# Designing a minibinder against a colicin immunity protein

Our target is a colicin immunity protein from Bacteroidota, or possibly one domain of it.

Target sequence: MKSNIEIVELLKSILEKGYPSREKLIKDFQDEVWNDDSIQDEVLNEILSELAYDLDFYEPNKEWRKEDQSYYGDDRLEEVIKKAIRKLQEQSLQ

The site is mostly helical and rich in acidic residues, including D37, E42, E46, E50, D56, E67 and D68. Among them sit the aromatic rings of W34, Y53, F57, W64 and Y71.

We begin with a 63-residue minibinder that meets this surface with two helices: SVRRAARKLKEHKRTGAVLRRALDRLEGNGQPAPHTRQKLADTEQLIREDFAELMRDIAEAAQ

Predicted starting complex, target first:
């Protein structure tokens, strides 16, 4: 299990548009959330699970995004990730 | 564990419900939605796998 610090760093990497791609990093995050049994903090679980669910609807392909309004692009992704980072940092102060 | 498997199943079902509603709306209006159809199919496969995993975890916890 990654620490809260490592989770925040992974999310920051998604914002930076670096290598590997955003899609790869999102998949890595979701795999970590869905497959790691070590998270015992229920508030942390809720934050991470809700984010992992929401990230299912990130669709960078503009033509595919037109199929439904639930899909979103890079601008909304950045807002979603920044909000999640704030929640995680607030959780660690408590 | 049973708790983790149940949460994963729940969240994938949540995704599936959104995709099913979107697909029904688009196809009900006569509009093709090939990307949404593929995402729904992939999600339904994950749901099947998650359910099998949950059942195995429950059986193991009962031993």
């Amino acid at each position: 299990m990654k620490s809260n610090i490592e989770i925040v760093e992974l999310l920051k990497s998604i914002l930076e548009k670096g290598y590997p791609s955003r899609e790869k990093l999102i998949k890595d995050f979701q795999d970590e959330v869905w497959n790691d049994d070590s998270i015992q903090d229920e508030v942390l679980n809720e934050i991470l699970s809700e984010l992992a669910y929401d990230l299912d609807f990130y669709e960078p392909n503009k033509e595919w995004r037109k199929e439904d309004q639930s899909y979103y692009g890079d601008d909304r992704l950045e807002e979603v990730i920044k909000k999640a980072i704030r929640k995680l940092q607030e959780q660690s102060l408590q | 564990s049973v708790r983790r498997a149940a949460r994963k199943l729940k969240e994938h079902k949540r995704t599936g419900a959104v995709l099913r509603r979107a697909l029904d709306r688009l196809e009900g209006n006569g509009q093709p939605a090939p990307h949404t159809r593929q995402k729904l199919a992939d999600t339904e496969q994950l749901i099947r796998e998650d359910f099998a995993e949950l059942m195995r975890d429950i059986a193991e916890a009962a031993q």

Every structure and binding effect here is a computed guess, presumably a reasonable one, and none is a measurement. We compare each mutant with the parent sequence, meaning the best design so far, and swaps always refer to the binder.

## 1. R14Q+K39L

As long as R14Q+K39L is included, the binder is predicted to fall far short of the parent sequence. In the parent's first helix, R14 forms a salt bridge with target E50 and rests against Y53. In its second, K39 hydrogen-bonds to the backbone of target D56 and touches Y71. The mutant cannot be placed reliably, perhaps because it brings two fewer positive charges to an acidic surface.

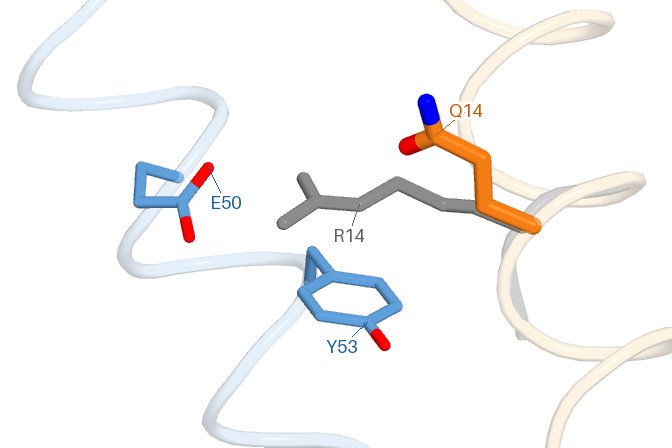
R14Q is overlaid on the parent's pose, with the old side chain gray, the new one orange, and target E50 and Y53 blue. Dashes in these pictures mark polar contacts in a single prediction; the text goes by what most predictions agree on, which may be fewer bonds.

## 2. R4H+R7A

Once R4H+R7A is introduced, the modelled binding becomes much weaker. Early in the first helix, H4 still hydrogen-bonds to target D37 but lacks the arginine's salt bridge, while A7 gives up target N45 and S49. Binder S1 also loses its backbone bond to D37. Either swap could be responsible.

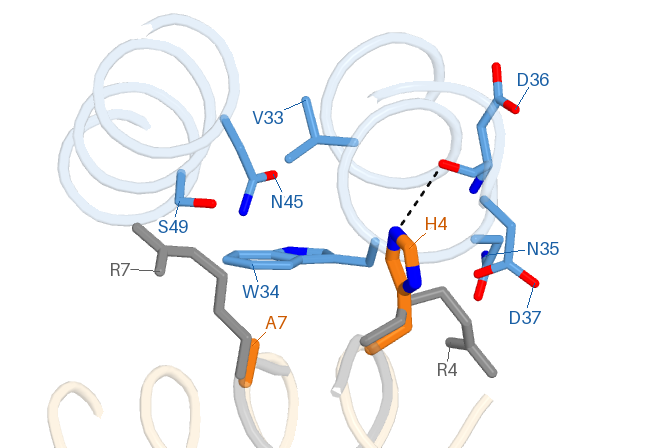
R4H+R7A is shown with target W34, D36, D37, N45 and S49.

## 3. K8Y+T36W

For predicted binding, K8Y+T36W is highly detrimental. Binder K8 originally lies against target W34, while T36, in the second helix, hydrogen-bonds to target E67 and Y71. The mutant docks differently, with Y8 beside target W64 and Y71, and W36 over by target W34 and Y53. The original arrangement may have no room for these rings.

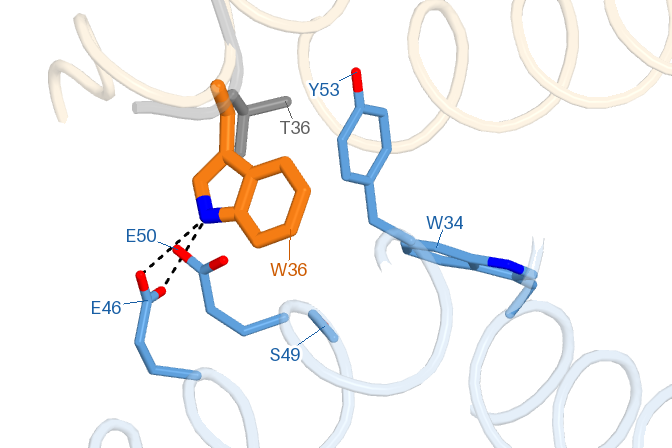
T36W appears near target W34, E46, S49, E50 and Y53, with the parent overlaid on the mutant's pose.

## 4. K39N

Seemingly, the K39N mutant has lower predicted affinity than the parent sequence. The asparagine hydrogen-bonds to target Y71 but drops the bond to the D56 backbone, and distant binder R4 loses its salt bridge to target D37. We can infer that length or positive charge matters at position 39.

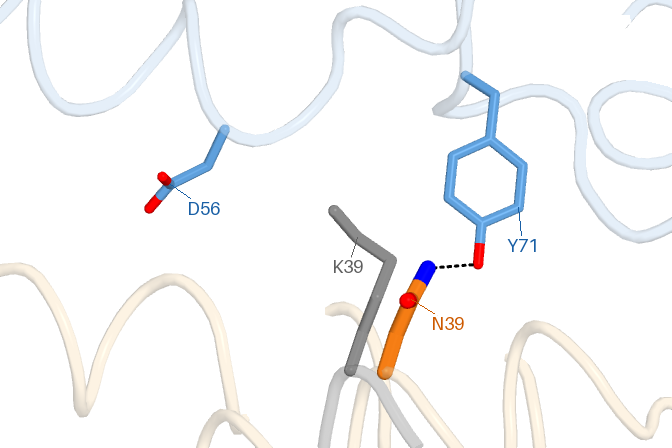
K39N is shown beside target D56 and Y71.

## 5. R4K+R14E

The R4K+R14E mutant looks, in the prediction, like a far worse binder than its parent. K4 trades the salt bridge with target D37 for hydrogen bonds to N45 and the V33 backbone. E14 still touches target Y53, but its reversed charge cannot pair with E50. A new bridge from binder R7 to target E46 apparently fails to compensate.

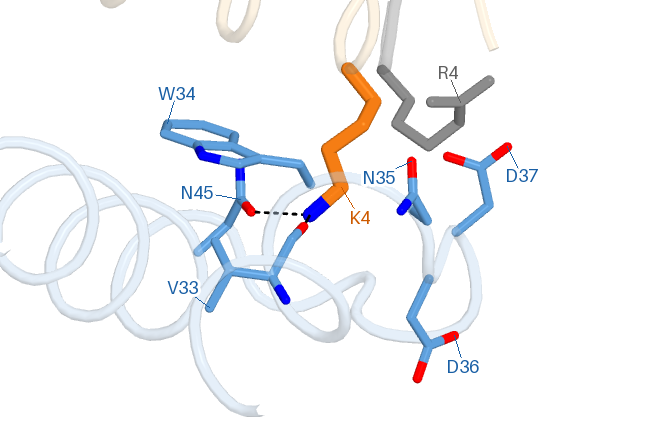
R4K is shown with target V33 through D37 and N45.

## 6. R14P+T15N

The expected effect of R14P+T15N on affinity is severely detrimental. Besides removing R14, this replaces binder T15, which hydrogen-bonds to target D56 and leans on F57. We have no trustworthy pose to inspect, but proline lacks a backbone amide hydrogen and may disrupt the first helix.

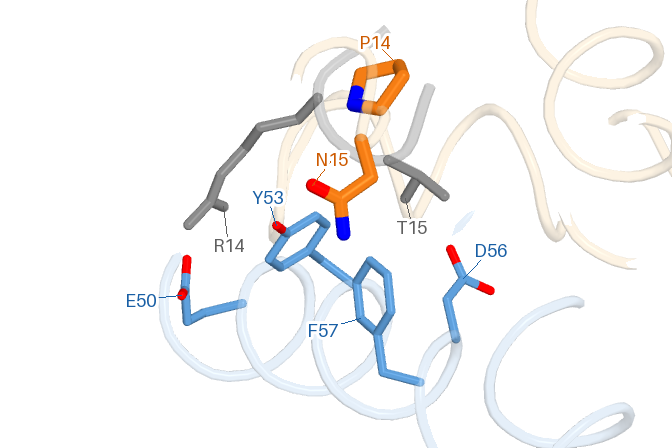
R14P+T15N is overlaid on the parent's pose near target E50, Y53, D56 and F57.

## 7. P34L

As long as P34L is included, the binder is predicted to outbind the parent sequence, so we carry this swap forward. Proline and leucine both merely graze target E67, and the contacts do not explain the gain. Leucine might let the start of the second helix settle more favorably.

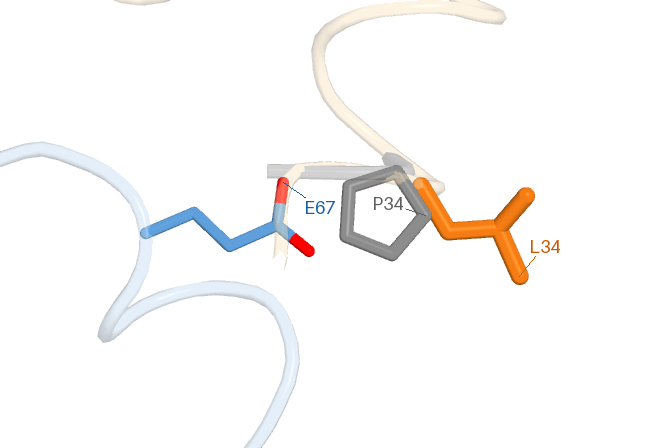
P34L is shown next to target E67.

## 8. V18S+T36H

Once V18S+T36H is introduced, predicted binding becomes far weaker. Binder V18, in the first helix, offers a nonpolar surface to target F57, which serine would supply poorly. Histidine may also fit badly where T36 bonds to target E67 and Y71. With no dependable pose, both ideas remain conjecture.

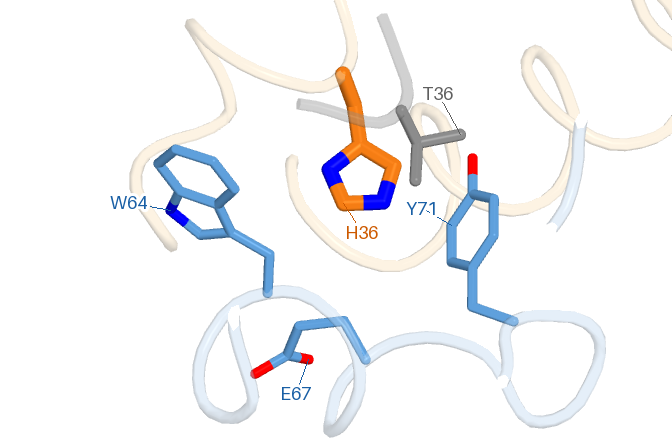
T36H is shown with target W64, E67 and Y71.

## 9. K8E

For binding to the target, K8E is computed to be detrimental. Both side chains lie against target W34, but glutamate loses the hydrogen bond that lysine makes to target N35 in this parent. Extra negative charge probably suits this acidic site poorly as well.

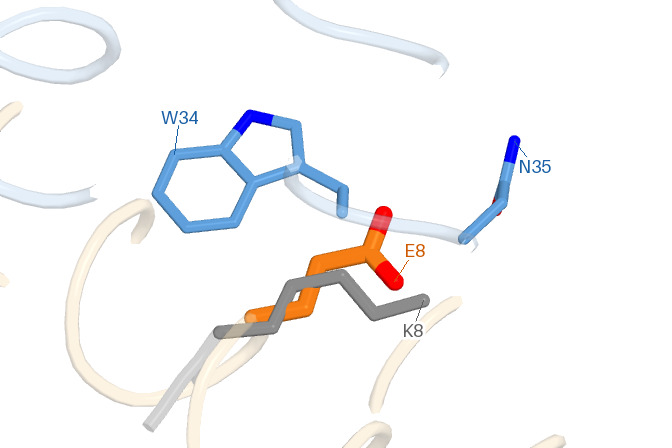
K8E is shown beside target W34 and N35.

## 10. H12V+T36Y

The modelled affinity of H12V+T36Y seems far lower than the parent's, and no convincing complex emerges. Binder H12, in the first helix, only brushes target W34, whereas T36 bonds to target E67 and Y71. A bulky ring at position 36 is again suspect, but we cannot separate the swaps.

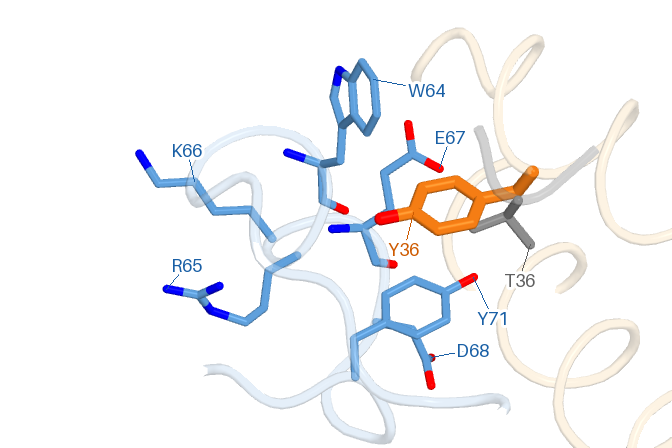
T36Y is overlaid on the parent's pose near target W64 through D68 and Y71.

## 11. H12V+P32Y

The H12V+P32Y mutant looks like a much poorer binder in the prediction, with its placement unresolved. Binder P32, in the connecting loop, hardly reaches target E67, so neither position has contacts that explain the drop. H12V is shared with the previous mutant, which cautions us against blaming T36Y alone there.

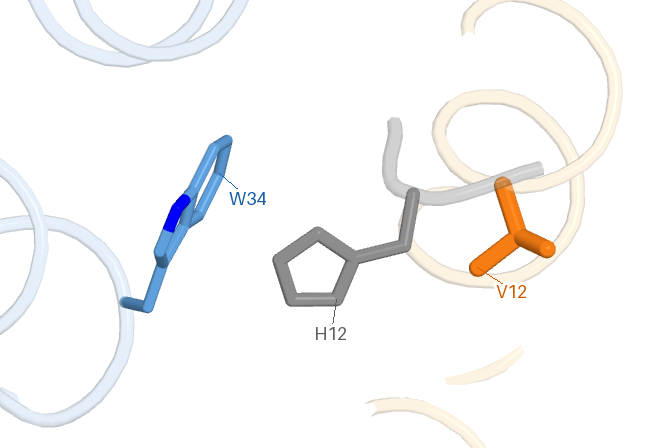
H12V is overlaid on the parent's pose beside target W34.

## 12. R14L

The predicted effect of R14L on affinity is strongly detrimental. Leucine could in principle lie against target Y53, but it cannot form a salt bridge with E50, and the binder finds no reliable placement. This single swap suggests that the arginine matters in itself, consistent with the paired glutamine, glutamate and proline swaps.

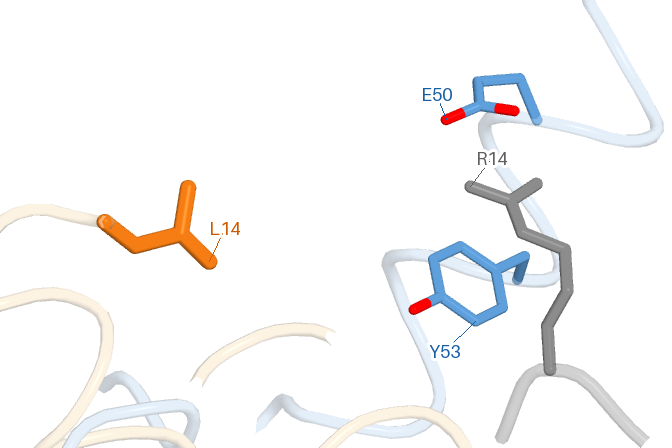
R14L is overlaid on the parent's pose near target E50 and Y53.

## 13. R4V

As long as R4V is included, the binder is expected to underperform the parent sequence. In this parent, R4 hydrogen-bonds to target N45 and the backbones of V33 and D36. Valine has no polar group and simply rests against target N35 and D37. Binder R3 and R7 also lose their bridges to target E42, although R3 gains one to D37.

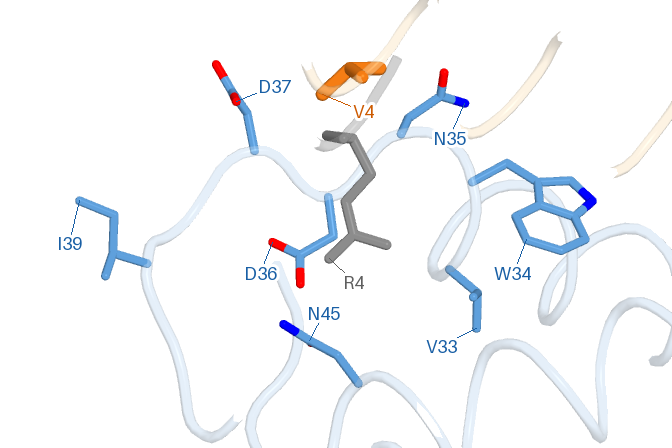
R4V is shown with target V33 through D37, I39 and N45.

## 14. A33Y+K39R

Once A33Y+K39R is introduced, computed binding becomes much weaker. In the binder's loop, Y33 presses on target E67, which alanine only skims. R39 exchanges contact with target Y71 for a hydrogen bond to the D56 backbone. These modest changes leave so large a loss unexplained.

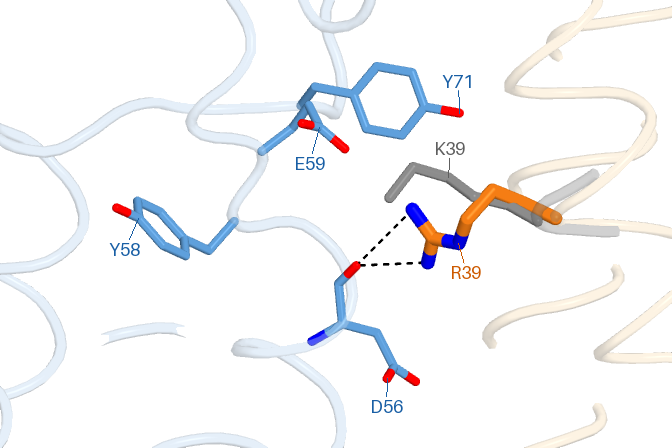
K39R is shown with target D56, Y58, E59 and Y71.

## 15. E11Y+L26R

For predicted binding, E11Y+L26R is beneficial, and both swaps join P34L in the parent sequence. Binder E11 touches target W34 but holds a negative charge close to E50. Tyrosine removes that charge, nestles among target W34, S49, E50 and Y53, and hydrogen-bonds to E46 and E50.

Farther along the first helix, R26 keeps leucine's contact with target E67 and adds a bond to the K66 backbone. Binder K10 also gains a salt bridge to target E46. The tyrosine offers a tempting explanation, but neither swap is tested alone.

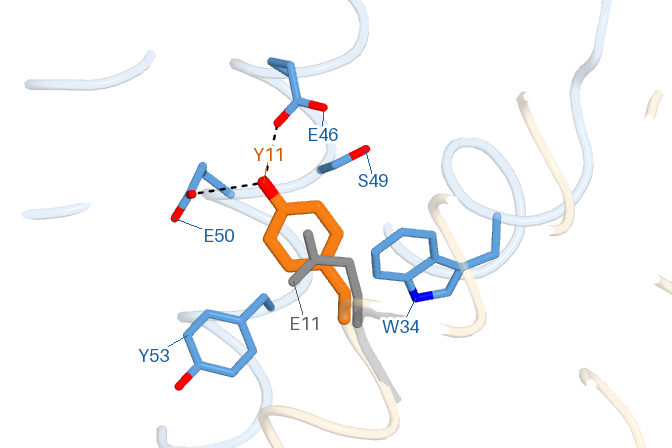
E11Y is shown among target W34, E46, S49, E50 and Y53.

## 16. R4H+R7G

Seemingly, R4H+R7G has lower computed affinity than the new parent. The two arginines bridge to target D37 and E42, respectively. H4 instead bonds to the backbone of target I39, G7 makes no lasting contact, and binder S1 lets go of D37. Glycine may also loosen the helix.

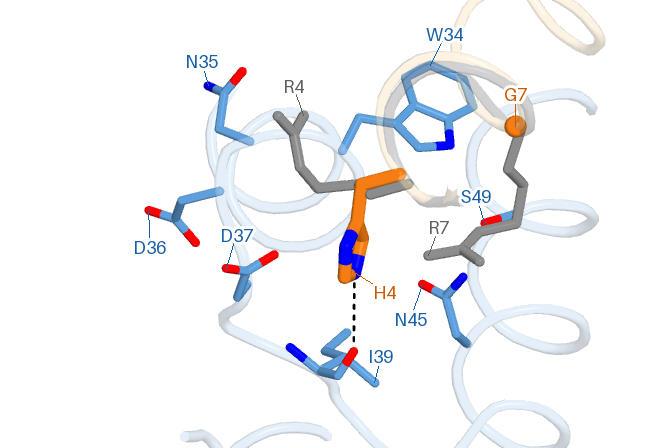
R4H+R7G is shown with target W34, D37, I39, N45 and S49.

## 17. K39R

The K39R mutant looks like neither a better nor a worse binder in the prediction, so lysine stays. Arginine keeps the bond to the backbone of target D56 while losing contact with Y71. Either long, positive side chain seems adequate. That points toward A33Y as the trouble in mutant 14, although the parent differs.

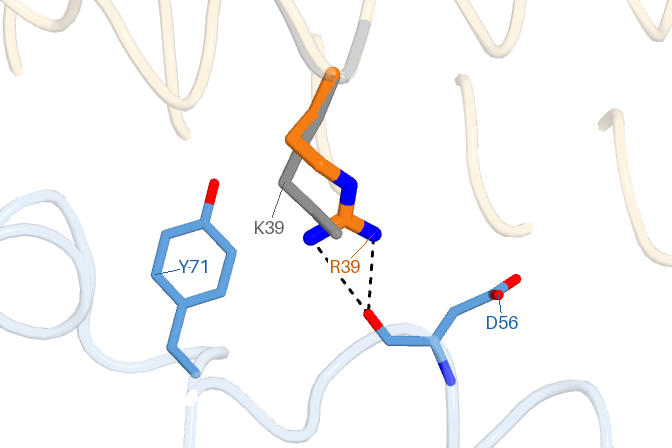
K39R is shown beside target D56 and Y71.

## What this target wants

Our best design carries E11Y+L26R+P34L and is predicted to bind far better than the starting design, with a confidently modelled interface.

Final sequence: SVRRAARKLKYHKRTGAVLRRALDRREGNGQPALHTRQKLADTEQLIREDFAELMRDIAEAAQ

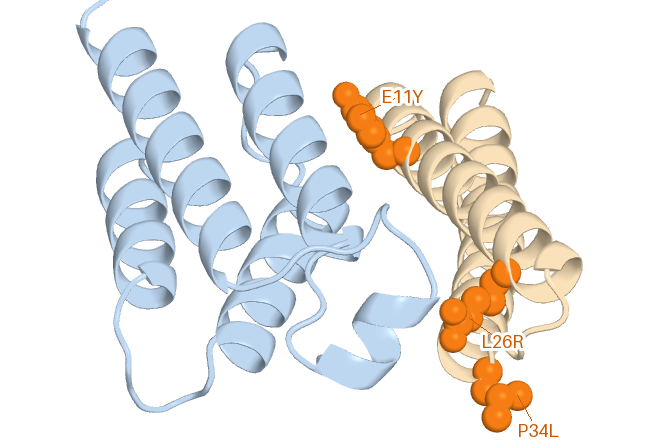
The final complex shows the target in pale blue and the binder in pale orange, with the side chains of E11Y+L26R+P34L as orange spheres.

The predictions favor long, positive side chains facing this acidic site. Single swaps support binder R14 opposite target E50, R4 near target D37, K8 against target W34, and lysine or arginine at position 39 reaching the target's D56 backbone.

They also favor tyrosine at binder position 11, between target W34 and Y53, together with arginine at 26. Leucine is preferred at 34, for reasons that remain unclear. Binder T15, V18 and L19 cover target F57, while H35 and a small, polar T36 hold target E67, though none of these is tested individually.

The predictions discourage removing or reversing the key positive charges. More tentatively, since the evidence comes from paired swaps, they discourage rings at binder positions 32, 33 and 36, valine at 12, and proline or glycine within the first helix.